A lysine projects from a loop of the target, the Metanogen output domain-containing protein from Thermoprotei, and meets acidic side chains on an antibody Fv. The structures and binding effects described here all come from computation, and none is an experimental result.

Target: MDNCELRLNFLRAVYSEICGIGVLTEGVVYQASQAVGRIFAENIGQTPALEAIKTALKKIGLEDFNVQRGEHEDFIVEIGASQCLICSFKEKPLPDFCPIPGFLCSILEKATGKIVFPLRWENRRFVVHENAKCRIKIRVYQSRSKG

Starting antibody: VH: EVQLQESGPSLVKPSQTLSLTCSVTGDSVTSNAWSWIRKFPGNKLEYMGYIDLEGDAYYHPSLKSRISITRDTSKNQHYLQLSSVTTEDTATYYCANFRLEYWGEGTLVTVSA VL: DIVLTQSPATLSVTPGDSVSLSCRASQSVYGNLHWYQQKSHESPRLLIKYATERASGIPSRFSGSGSGTDFTLSINSVETEDFGMYFCQQRNLPPLTFGGGTKLEIK

Structure prediction before any mutation:
């Protein structure tokens, strides 16, 4: 289509083949994505957590997303699957290779000053695909001794 | 340049409460999360806990019943209190930022009858 | 709790030797593993953050590698100022924990 879309499709195809070789794991992608997220977090600066997530998602070109609080004050992030080149409803196990969980965990760590980590869905992965959306749940560690 | 300095007593009796102050210069105490760490005789380090940007504290489970980490924004300080100390709490106590990039000089606290 | 096991406990070397120090985590910490140096009568100094990134002002002879559970700190051509204690630390899940340390000493 346009040259940007052609280049993105090329990069997606290369990434998919790398995933198929078996040298990447969910943990390795998470670690690399945390490093990228730290760079973006510094550029965003100190902002409230909800705004930080929304800003970070916009800075990577996503417009179709929803961010809300869940049980235990978790962050639940939904992204329209059509906007994410990594998220695919087809053949490759791309949920295991999504960079968004690690990216957002670093954004939230900066914004809250707390330990954050992704939660696993029923499929035992950081990301689940349902109804043309992908969902990510992130927990911010809470103190047990708060009075 | 962020600088951290611990202060407090060097000798505390068993069953008393150890109280230490960390003075922060070069940054606001509310702009960071702040940690307390101690080093036992024998070169063992223990991460005691931290206070986050919102003022919520998080503690090592073994200390939870006896530890308090707080801050005072007007004095630009954060504090460690450890109650019911024993001789096994003898250690050098350090304050640091959350990521342990900036450390105070440390203060030796001896717990002795 | 995530237990960090450092080996060896003591490493005796001659200046100019290249050495590797090991840190093993009881469960994955991904890349949230950091290395500190502590010389006698000094506070700890951050050497390597996030498993592989040299902290500001750290000489290039120091490097870190590893991911998940197995991590290595390497010192290429040890200098006399490098002797002292080395600790790893994880910040993946509370409680945040340190390894038991490796003492680097002159042979």
């Amino acid at each position: 289509m346009d040259n940007c879309e052609l280049r993105l499709n090329f990069l997606r195809a290369v990434y998919s083949e790398i995933c198929g070789i078996g040298v990447l794991t969910e943990g390795v992608v998470y670690q690399a994505s945390q490093a990228v997220g730290r760079i973006f977090a510094e550029n965003i600066g100190q902002t409230p957590a909800l705004e930080a997530i929304k800003t970070a998602l916009k800075k990577i070109g996503l417009e179709d997303f929803n961010v809300q609080r869940g049980e235990h004050e978790d962050f639940i992030v939904e992204i329209g699957a059509s906007q994410c080149l990594i998220c695919s409803f087809k053949e490759k196990p791309l949920p295991d290779f999504c960079p968004i969980p690690g990216f957002l965990c670093s954004i939230l760590e900066k914004a809250t000053g707390k330990i954050v980590f992704p939660l696993r869905w029923e499929n035992r992965r950081f990301v689940v695909h349902e109804n043309a959306k992908c969902r990510i749940k992130i927990r911010v560690y809470q103190s047990r001794s708060k009075g | 340049e962020v600088q951290l300095q611990e202060s407090g007593p060097s000798l505390v009796k068993p069953s008393q409460t150890l109280s230490l102050t960390c003075s922060v210069t070069g940054d606001s105490v509310t702009s960071n999360a702040w940690s307390w760490i101690r080093k036992f005789p024998g070169n063992k380090l223990e991460y005691m806990g931290y206070i986050d940007l919102e003022g919520d504290a998080y503690y090592h489970p073994s200390l939870k019943s006896r530890i308090s980490i707080t801050r005072d924004t007007s004095k630009n300080q954060h504090y460690l209190q450890l109650s019911s100390v024993t001789t096994e709490d003898t250690a050098t106590y350090y304050c640091a930022n959350f990521r342990l990039e900036y450390w105070g000089e440390g203060t030796l606290v001896t717990v002795s009858a | 709790d995530i237990v960090l096991t450092q080996s060896p406990a003591t490493l005796s070397v001659t200046p100019g030797d290249s050495v590797s120090l090991s840190c093993r985590a009881s469960q994955s910490v991904y890349g949230n593993l950091h290395w500190y140096q502590q010389k006698s009568h000094e506070s700890p100094r951050l050497l390597i953050k996030y498993a592989t990134e040299r902290a500001s002002g750290i000489p290039s002879r120091f490097s870190g590698s590893g991911s998940g559970t197995d991590f290595t700190l390497s010192i290429n051509s040890v200098e006399t100022e490098d002797f002292g204690m080395y600790f790893c630390q994880q910040r993946n899940l509370p409680p945040l924990t340190f390894g038991g340390g490796t003492k680097l000493e002159i042979k």

Numbering runs sequentially along each chain, without an antibody numbering scheme. The lysine is target K114, and it forms salt bridges with heavy-chain D52 and E54. Its neighbour, target I115, lies against heavy-chain F98 and light-chain P94. The light chain also reaches a helical stretch carrying target G27, Y30, Q34 and R38. Each mutant is made from, and compared with, the best design so far, called the template.

## Mutant 1: CDR-L1

The light chain takes Y to F at position 30 and N to M at position 32, and predicted binding is much weaker. In the template, light-chain Y30 rests against target G27 and Y30, while light-chain N32 hydrogen-bonds to target Q34. Both mutations remove polar groups, which may matter, but the mutant cannot be placed reliably on the target.

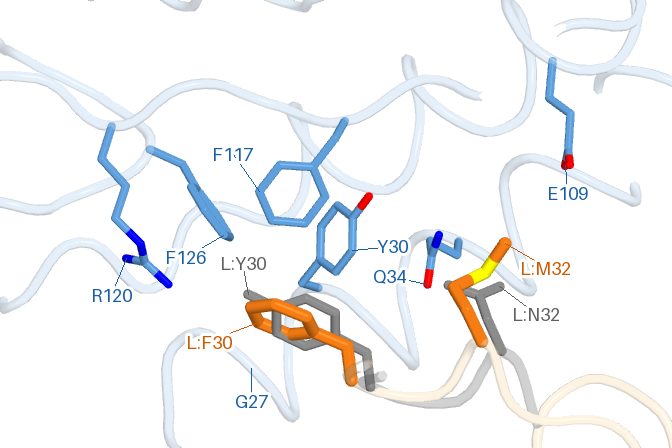
Light-chain Y to F at position 30 and N to M at position 32, with old side chains gray, new ones orange and target residues, including Y30 and Q34, blue. Here and below, any dashes link polar atoms that lie close in one sampled model; the description keeps to bonds found in a majority of the models.

## Mutant 2: CDR-H2 and CDR-H3

With heavy-chain E to Q at position 54 and F to L at position 98, the antibody is expected to be a much weaker binder. Glutamine lacks the charge that pairs with target K114, and leucine offers target I115 less surface. No dependable complex emerges, and either loss could be responsible.

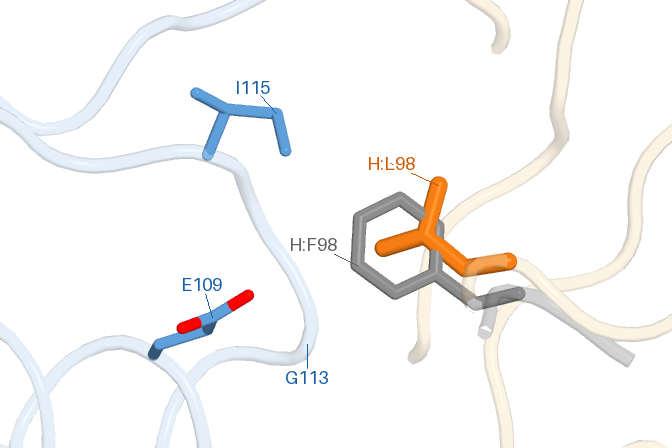
Heavy-chain F to L at position 98, with target E109, G113 and I115.

## Mutant 3: CDR-H2

Heavy-chain L to F at position 53 and A to M at position 57 give stronger predicted binding. Leucine only grazes target Q46, T112 and G113, whereas the broad phenyl ring settles against these and A111. Position 57 still bonds to target S143 through its backbone. Nearby, heavy-chain Y50 and Y59 gain hydrogen bonds to the target as Y58 loses some packing. Better filling at position 53 is a plausible cause, although the mutations are not separated. Both enter the template.

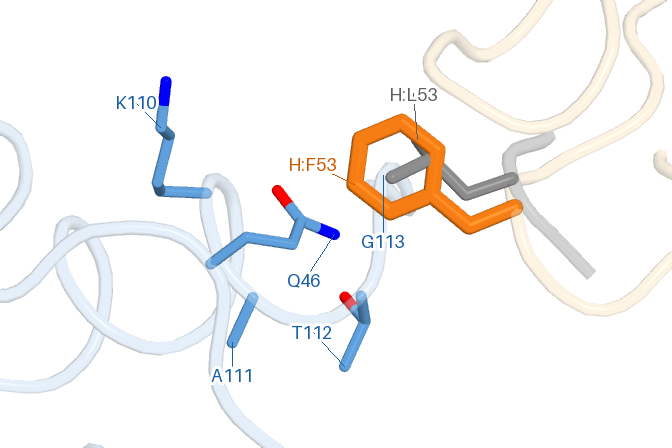
Heavy-chain L to F at position 53, with target Q46, A111, T112 and G113.

## Mutant 4: CDR-L3

Predicted binding is much weaker after light-chain R to Q at position 91 and L to D at position 96. The arginine skims target I115 and the leucine packs against it. The new contacts are uncertain, but a carboxylate would probably be costly beside this hydrophobic residue.

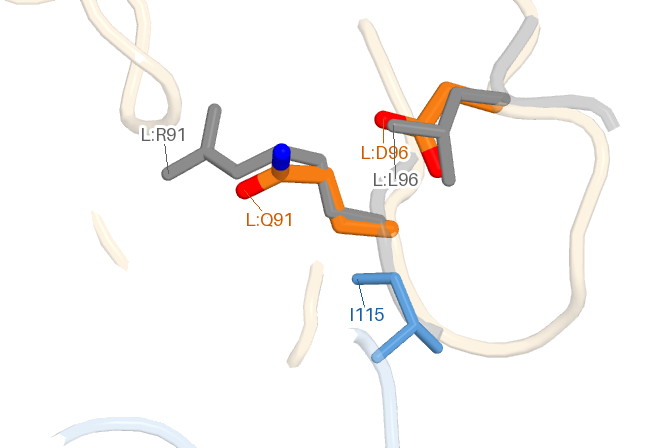
Light-chain R to Q at position 91 and L to D at position 96, overlaid on the template beside target I115.

## Mutant 5: CDR-H2 and CDR-L3

Heavy-chain M to N at position 57 joins light-chain L to M at position 96, and the result is expected to be a much weaker binder. Their respective contacts with target S143 and I115 survive. Light-chain N32 loses its bond to target Q34, while heavy-chain F98 gains contact with target G113. These shifts hardly explain so large a drop.

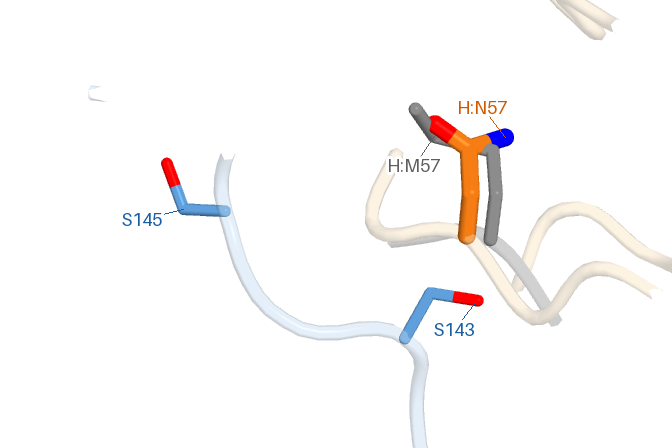
Heavy-chain M to N at position 57, with target S143 and S145.

## Mutant 6: CDR-L1 and CDR-L2

Light-chain Y to F at position 30 and Y to G at position 50 make predicted binding much weaker. The template's light-chain Y30 now hydrogen-bonds to target R120, which a phenylalanine side chain cannot do. Glycine removes the ring lying against target R38. Both losses may count, though the mutant's placement is unresolved.

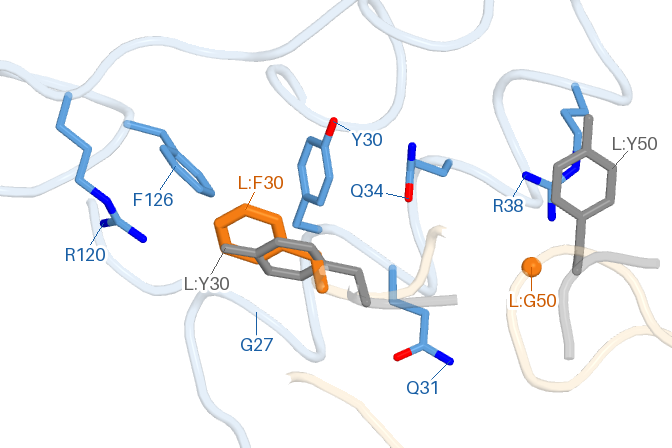
Light-chain Y to F at position 30 and Y to G at position 50, with target Y30, R38 and R120.

## Mutant 7: CDR-H2 and CDR-L2

Combining heavy-chain Y to E at position 59 with light-chain Y to L at position 50 is expected to give a much weaker binder. No trustworthy arrangement is found. Heavy-chain Y59 bonds to target S143 through its backbone, as glutamate also could, so suspicion falls on the added charge or the missing ring beside target R38.

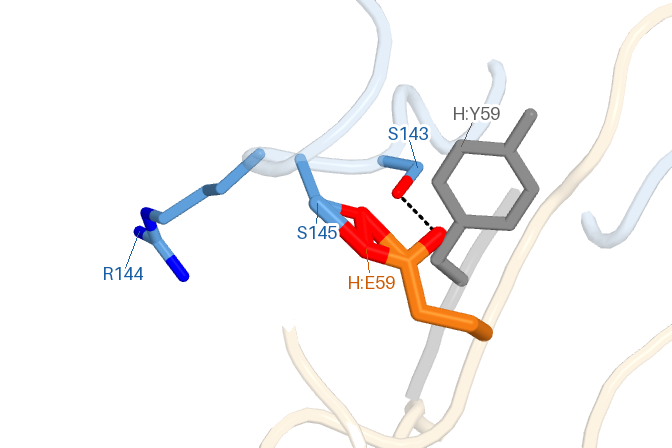
Heavy-chain Y to E at position 59, with target S143, R144 and S145.

## Mutant 8: CDR-H2

The heavy chain takes Y to V at position 50 and Y to N at position 58, and predicted binding is much weaker. Heavy-chain Y50 contacts target K114 and bonds to the backbone of target I115 and Y141, while heavy-chain Y58 meets target Q142. Removing both rings may leave too little surface here, but the new geometry is uncertain.

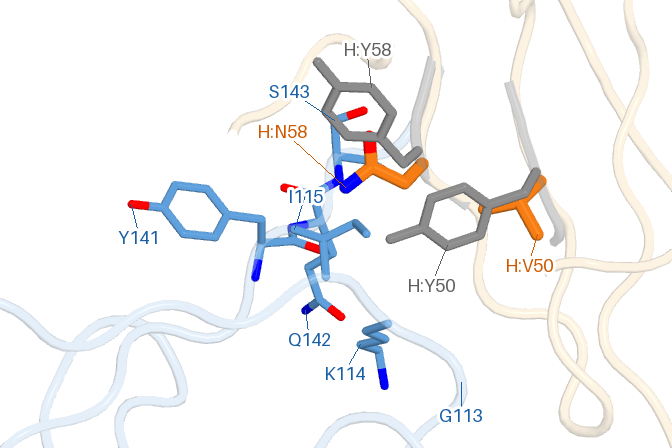
Heavy-chain Y to V at position 50 and Y to N at position 58, overlaid on the template near target K114, I115, Y141 and Q142.

## Mutant 9: CDR-H3

With heavy-chain R to Y at position 99 alone, the antibody is expected to be a stronger binder. The arginine's original salt bridge to target E109 is already absent from the template, and both old and new side chains merely brush target E109 and K110. Heavy-chain F98 gains packing against target G113, so the benefit may be indirect. The tyrosine is carried forward.

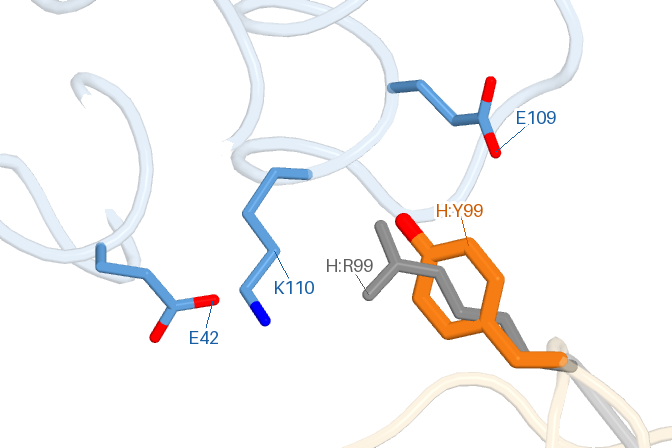
Heavy-chain R to Y at position 99, with target E42, E109 and K110.

## Mutant 10: CDR-H2 and CDR-L1

Heavy-chain Y to L at position 58 and light-chain Y to R at position 30 leave predicted binding much weaker. One lost ring contacts target Q142, and the other target G27, Y30 and F117. Arginine might also repel target R120, though there is no reliable complex to inspect.

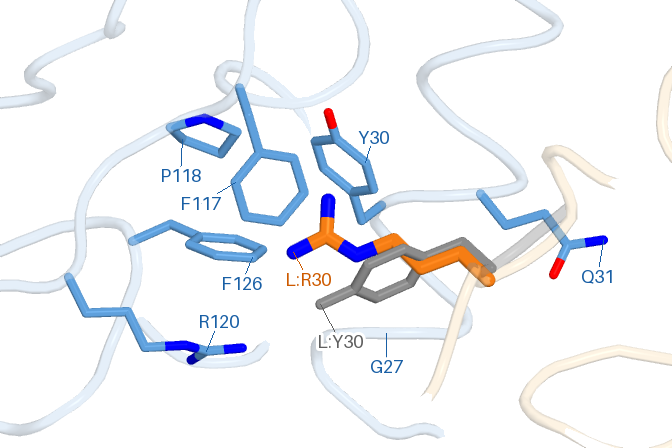
Light-chain Y to R at position 30, overlaid on the template near target G27, Y30, F117 and R120.

## Mutant 11: CDR-H2

Predicted binding is weaker with heavy-chain F to N at position 53 and M to A at position 57. Asparagine bonds to the backbone of target K110 and A111 but retains packing only with T112. Alanine loses the backbone bond to target S143. The new hydrogen bonds apparently do not repay the combined losses.

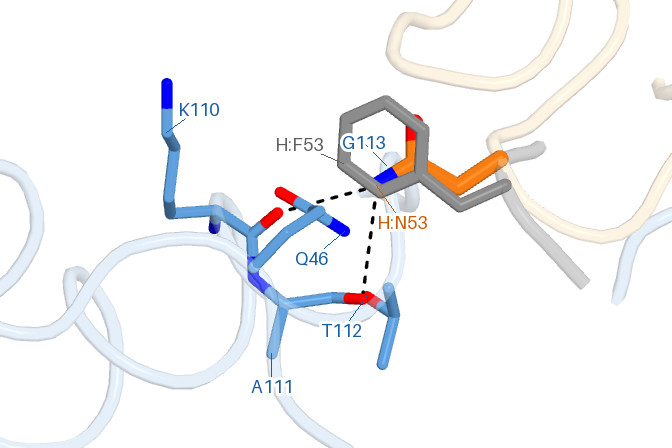
Heavy-chain F to N at position 53, with target K110, A111 and T112.

## Mutant 12: CDR-H2 and CDR-L3

A mutant with heavy-chain D to Q at position 52 and light-chain P to R at position 94 is expected to be a much weaker binder. Its binding geometry is unsettled. Target K114 loses a charged partner, and a long cation replaces the compact proline against target I115 and Y141. Either could be damaging.

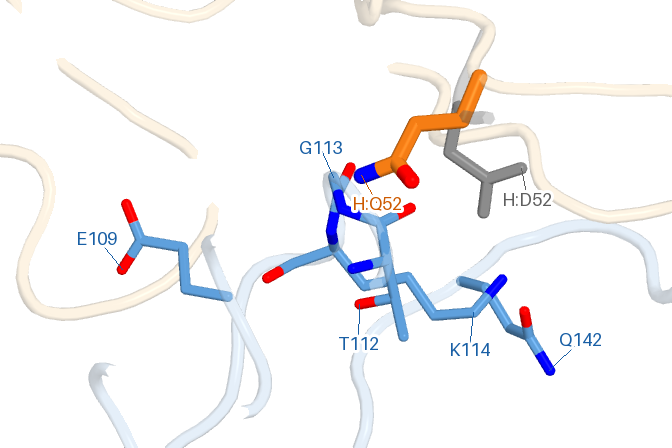
Heavy-chain D to Q at position 52, overlaid on the template near target G113 and K114.

## Mutant 13: CDR-H2

The only mutation is heavy-chain F to D at position 53, and predicted binding is much weaker. The ring's packing gives way to glancing contact with target Q46 and T112. Aspartate probably covers too little of this patch, and its charge may sit poorly near backbone carbonyls.

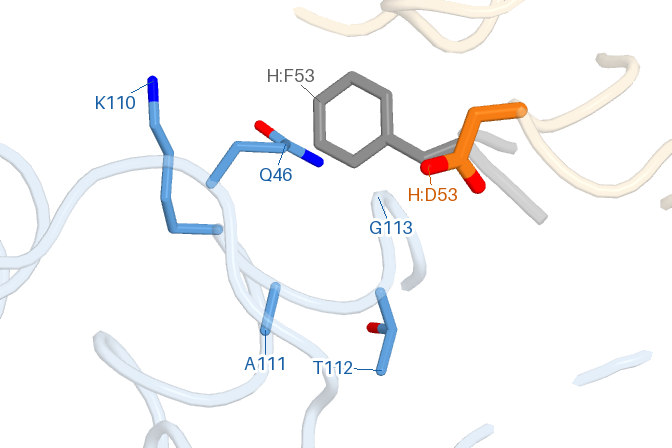
Heavy-chain F to D at position 53, with target Q46, A111, T112 and G113.

## Mutant 14: CDR-H2

Heavy-chain Y to F at position 58 is expected to yield a weaker binder. The ring still meets target Q142 and adds S143, but heavy-chain Y50 loses its bond to the backbone of target I115. Since only a hydroxyl is removed, that group may help position its neighbours.

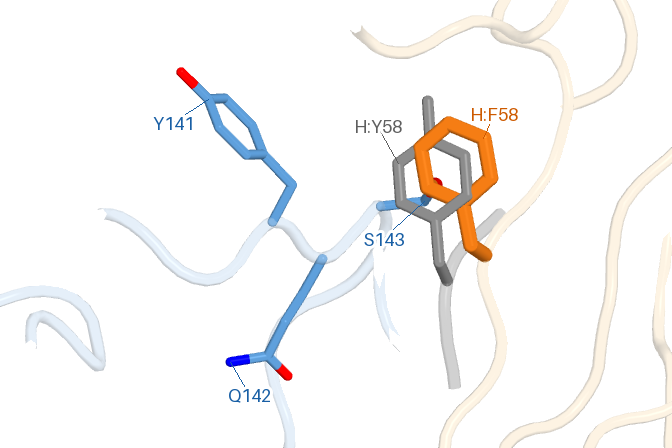
Heavy-chain Y to F at position 58, with target Y141, Q142 and S143.

## Mutant 15: CDR-H2 and CDR-L2

Heavy-chain Y to G at position 50 accompanies light-chain A to G at position 51, and predicted binding is stronger. The tyrosine's packing and hydrogen bonds vanish, while light-chain position 51 has no lasting target contact before or after. Heavy-chain Y58 shifts from target Q142 onto I115 and Y141, and heavy-chain F98 gains target K114, although the light chain loses some contact with target F117.

Glycine may make room for heavy-chain Y58, a compensation unavailable in mutant 8, which lacks both rings. Neither mutation is tested alone, and both enter the template.

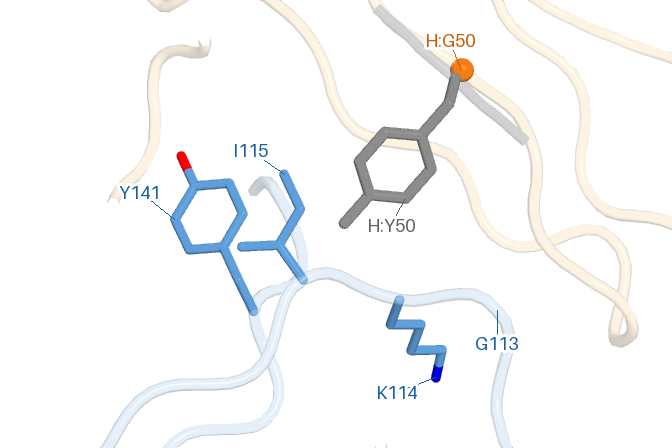
Heavy-chain Y to G at position 50, with target K114, I115 and Y141.

## Mutant 16: CDR-L1

After light-chain Y to N at position 30 and N to I at position 32, predicted binding is much weaker. Asparagine is unlikely to cover target G27 and Y30 while reaching R120, and isoleucine's side chain cannot hydrogen-bond to target Q34. Without a credible complex, the explanation remains an inference.

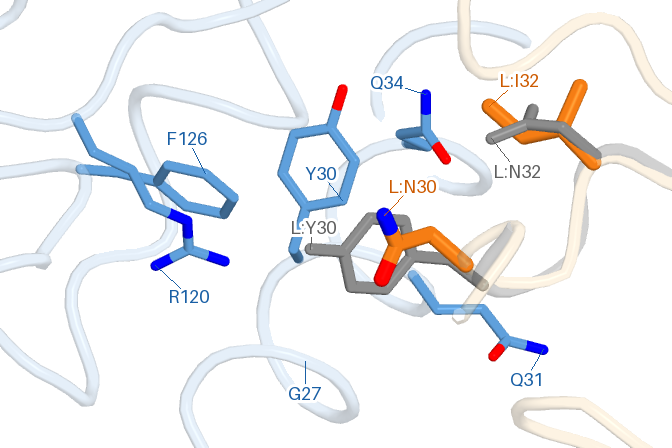
Light-chain Y to N at position 30 and N to I at position 32, overlaid on the template near target Y30, Q34 and R120.

## What the target favors

Mutant 15 is the best design overall and is expected to be a much stronger binder than the start, with a confidently modelled interface. It carries heavy-chain G50, F53, M57 and Y99, and light-chain G51.

Final antibody: VH: EVQLQESGPSLVKPSQTLSLTCSVTGDSVTSNAWSWIRKFPGNKLEYMGGIDFEGDMYYHPSLKSRISITRDTSKNQHYLQLSSVTTEDTATYYCANFYLEYWGEGTLVTVSA VL: DIVLTQSPATLSVTPGDSVSLSCRASQSVYGNLHWYQQKSHESPRLLIKYGTERASGIPSRFSGSGSGTDFTLSINSVETEDFGMYFCQQRNLPPLTFGGGTKLEIK

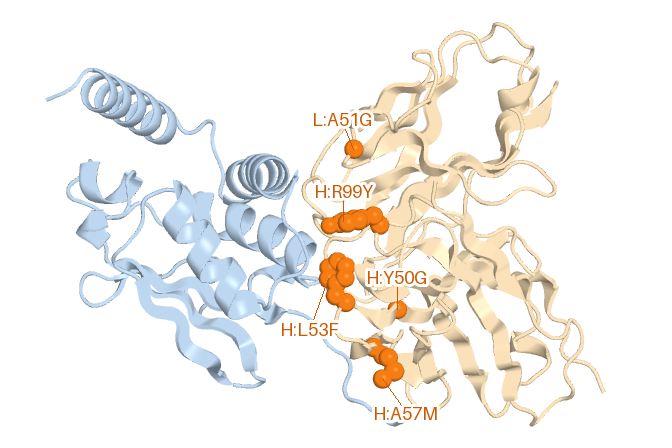
The final complex, with the target pale blue, the antibody pale orange and side chains that differ from the start as orange spheres.

In the heavy chain, the predictions favor acidic D52, E54 and D56 around target K114, flanked by aromatic rings. Single mutations give the clearest preferences: phenylalanine over aspartate at position 53, against target Q46 and A111 to G113; tyrosine over phenylalanine at 58, near target Y141; and tyrosine over arginine at 99, beside target E109. Position 50 can be small, apparently provided that Y58 remains.

In the light chain, they favor keeping Y30 and N32 against the target's helical stretch, Y50 and E53 at target R38, and nonpolar L93, P94 and L96 over target I115 and F117. This advice is less certain, resting on contacts and paired mutations. The predictions argue against placing charge on that hydrophobic patch, neutralizing the partners of target K114, or stripping hydrogen-bonding groups from light-chain positions 30 and 32.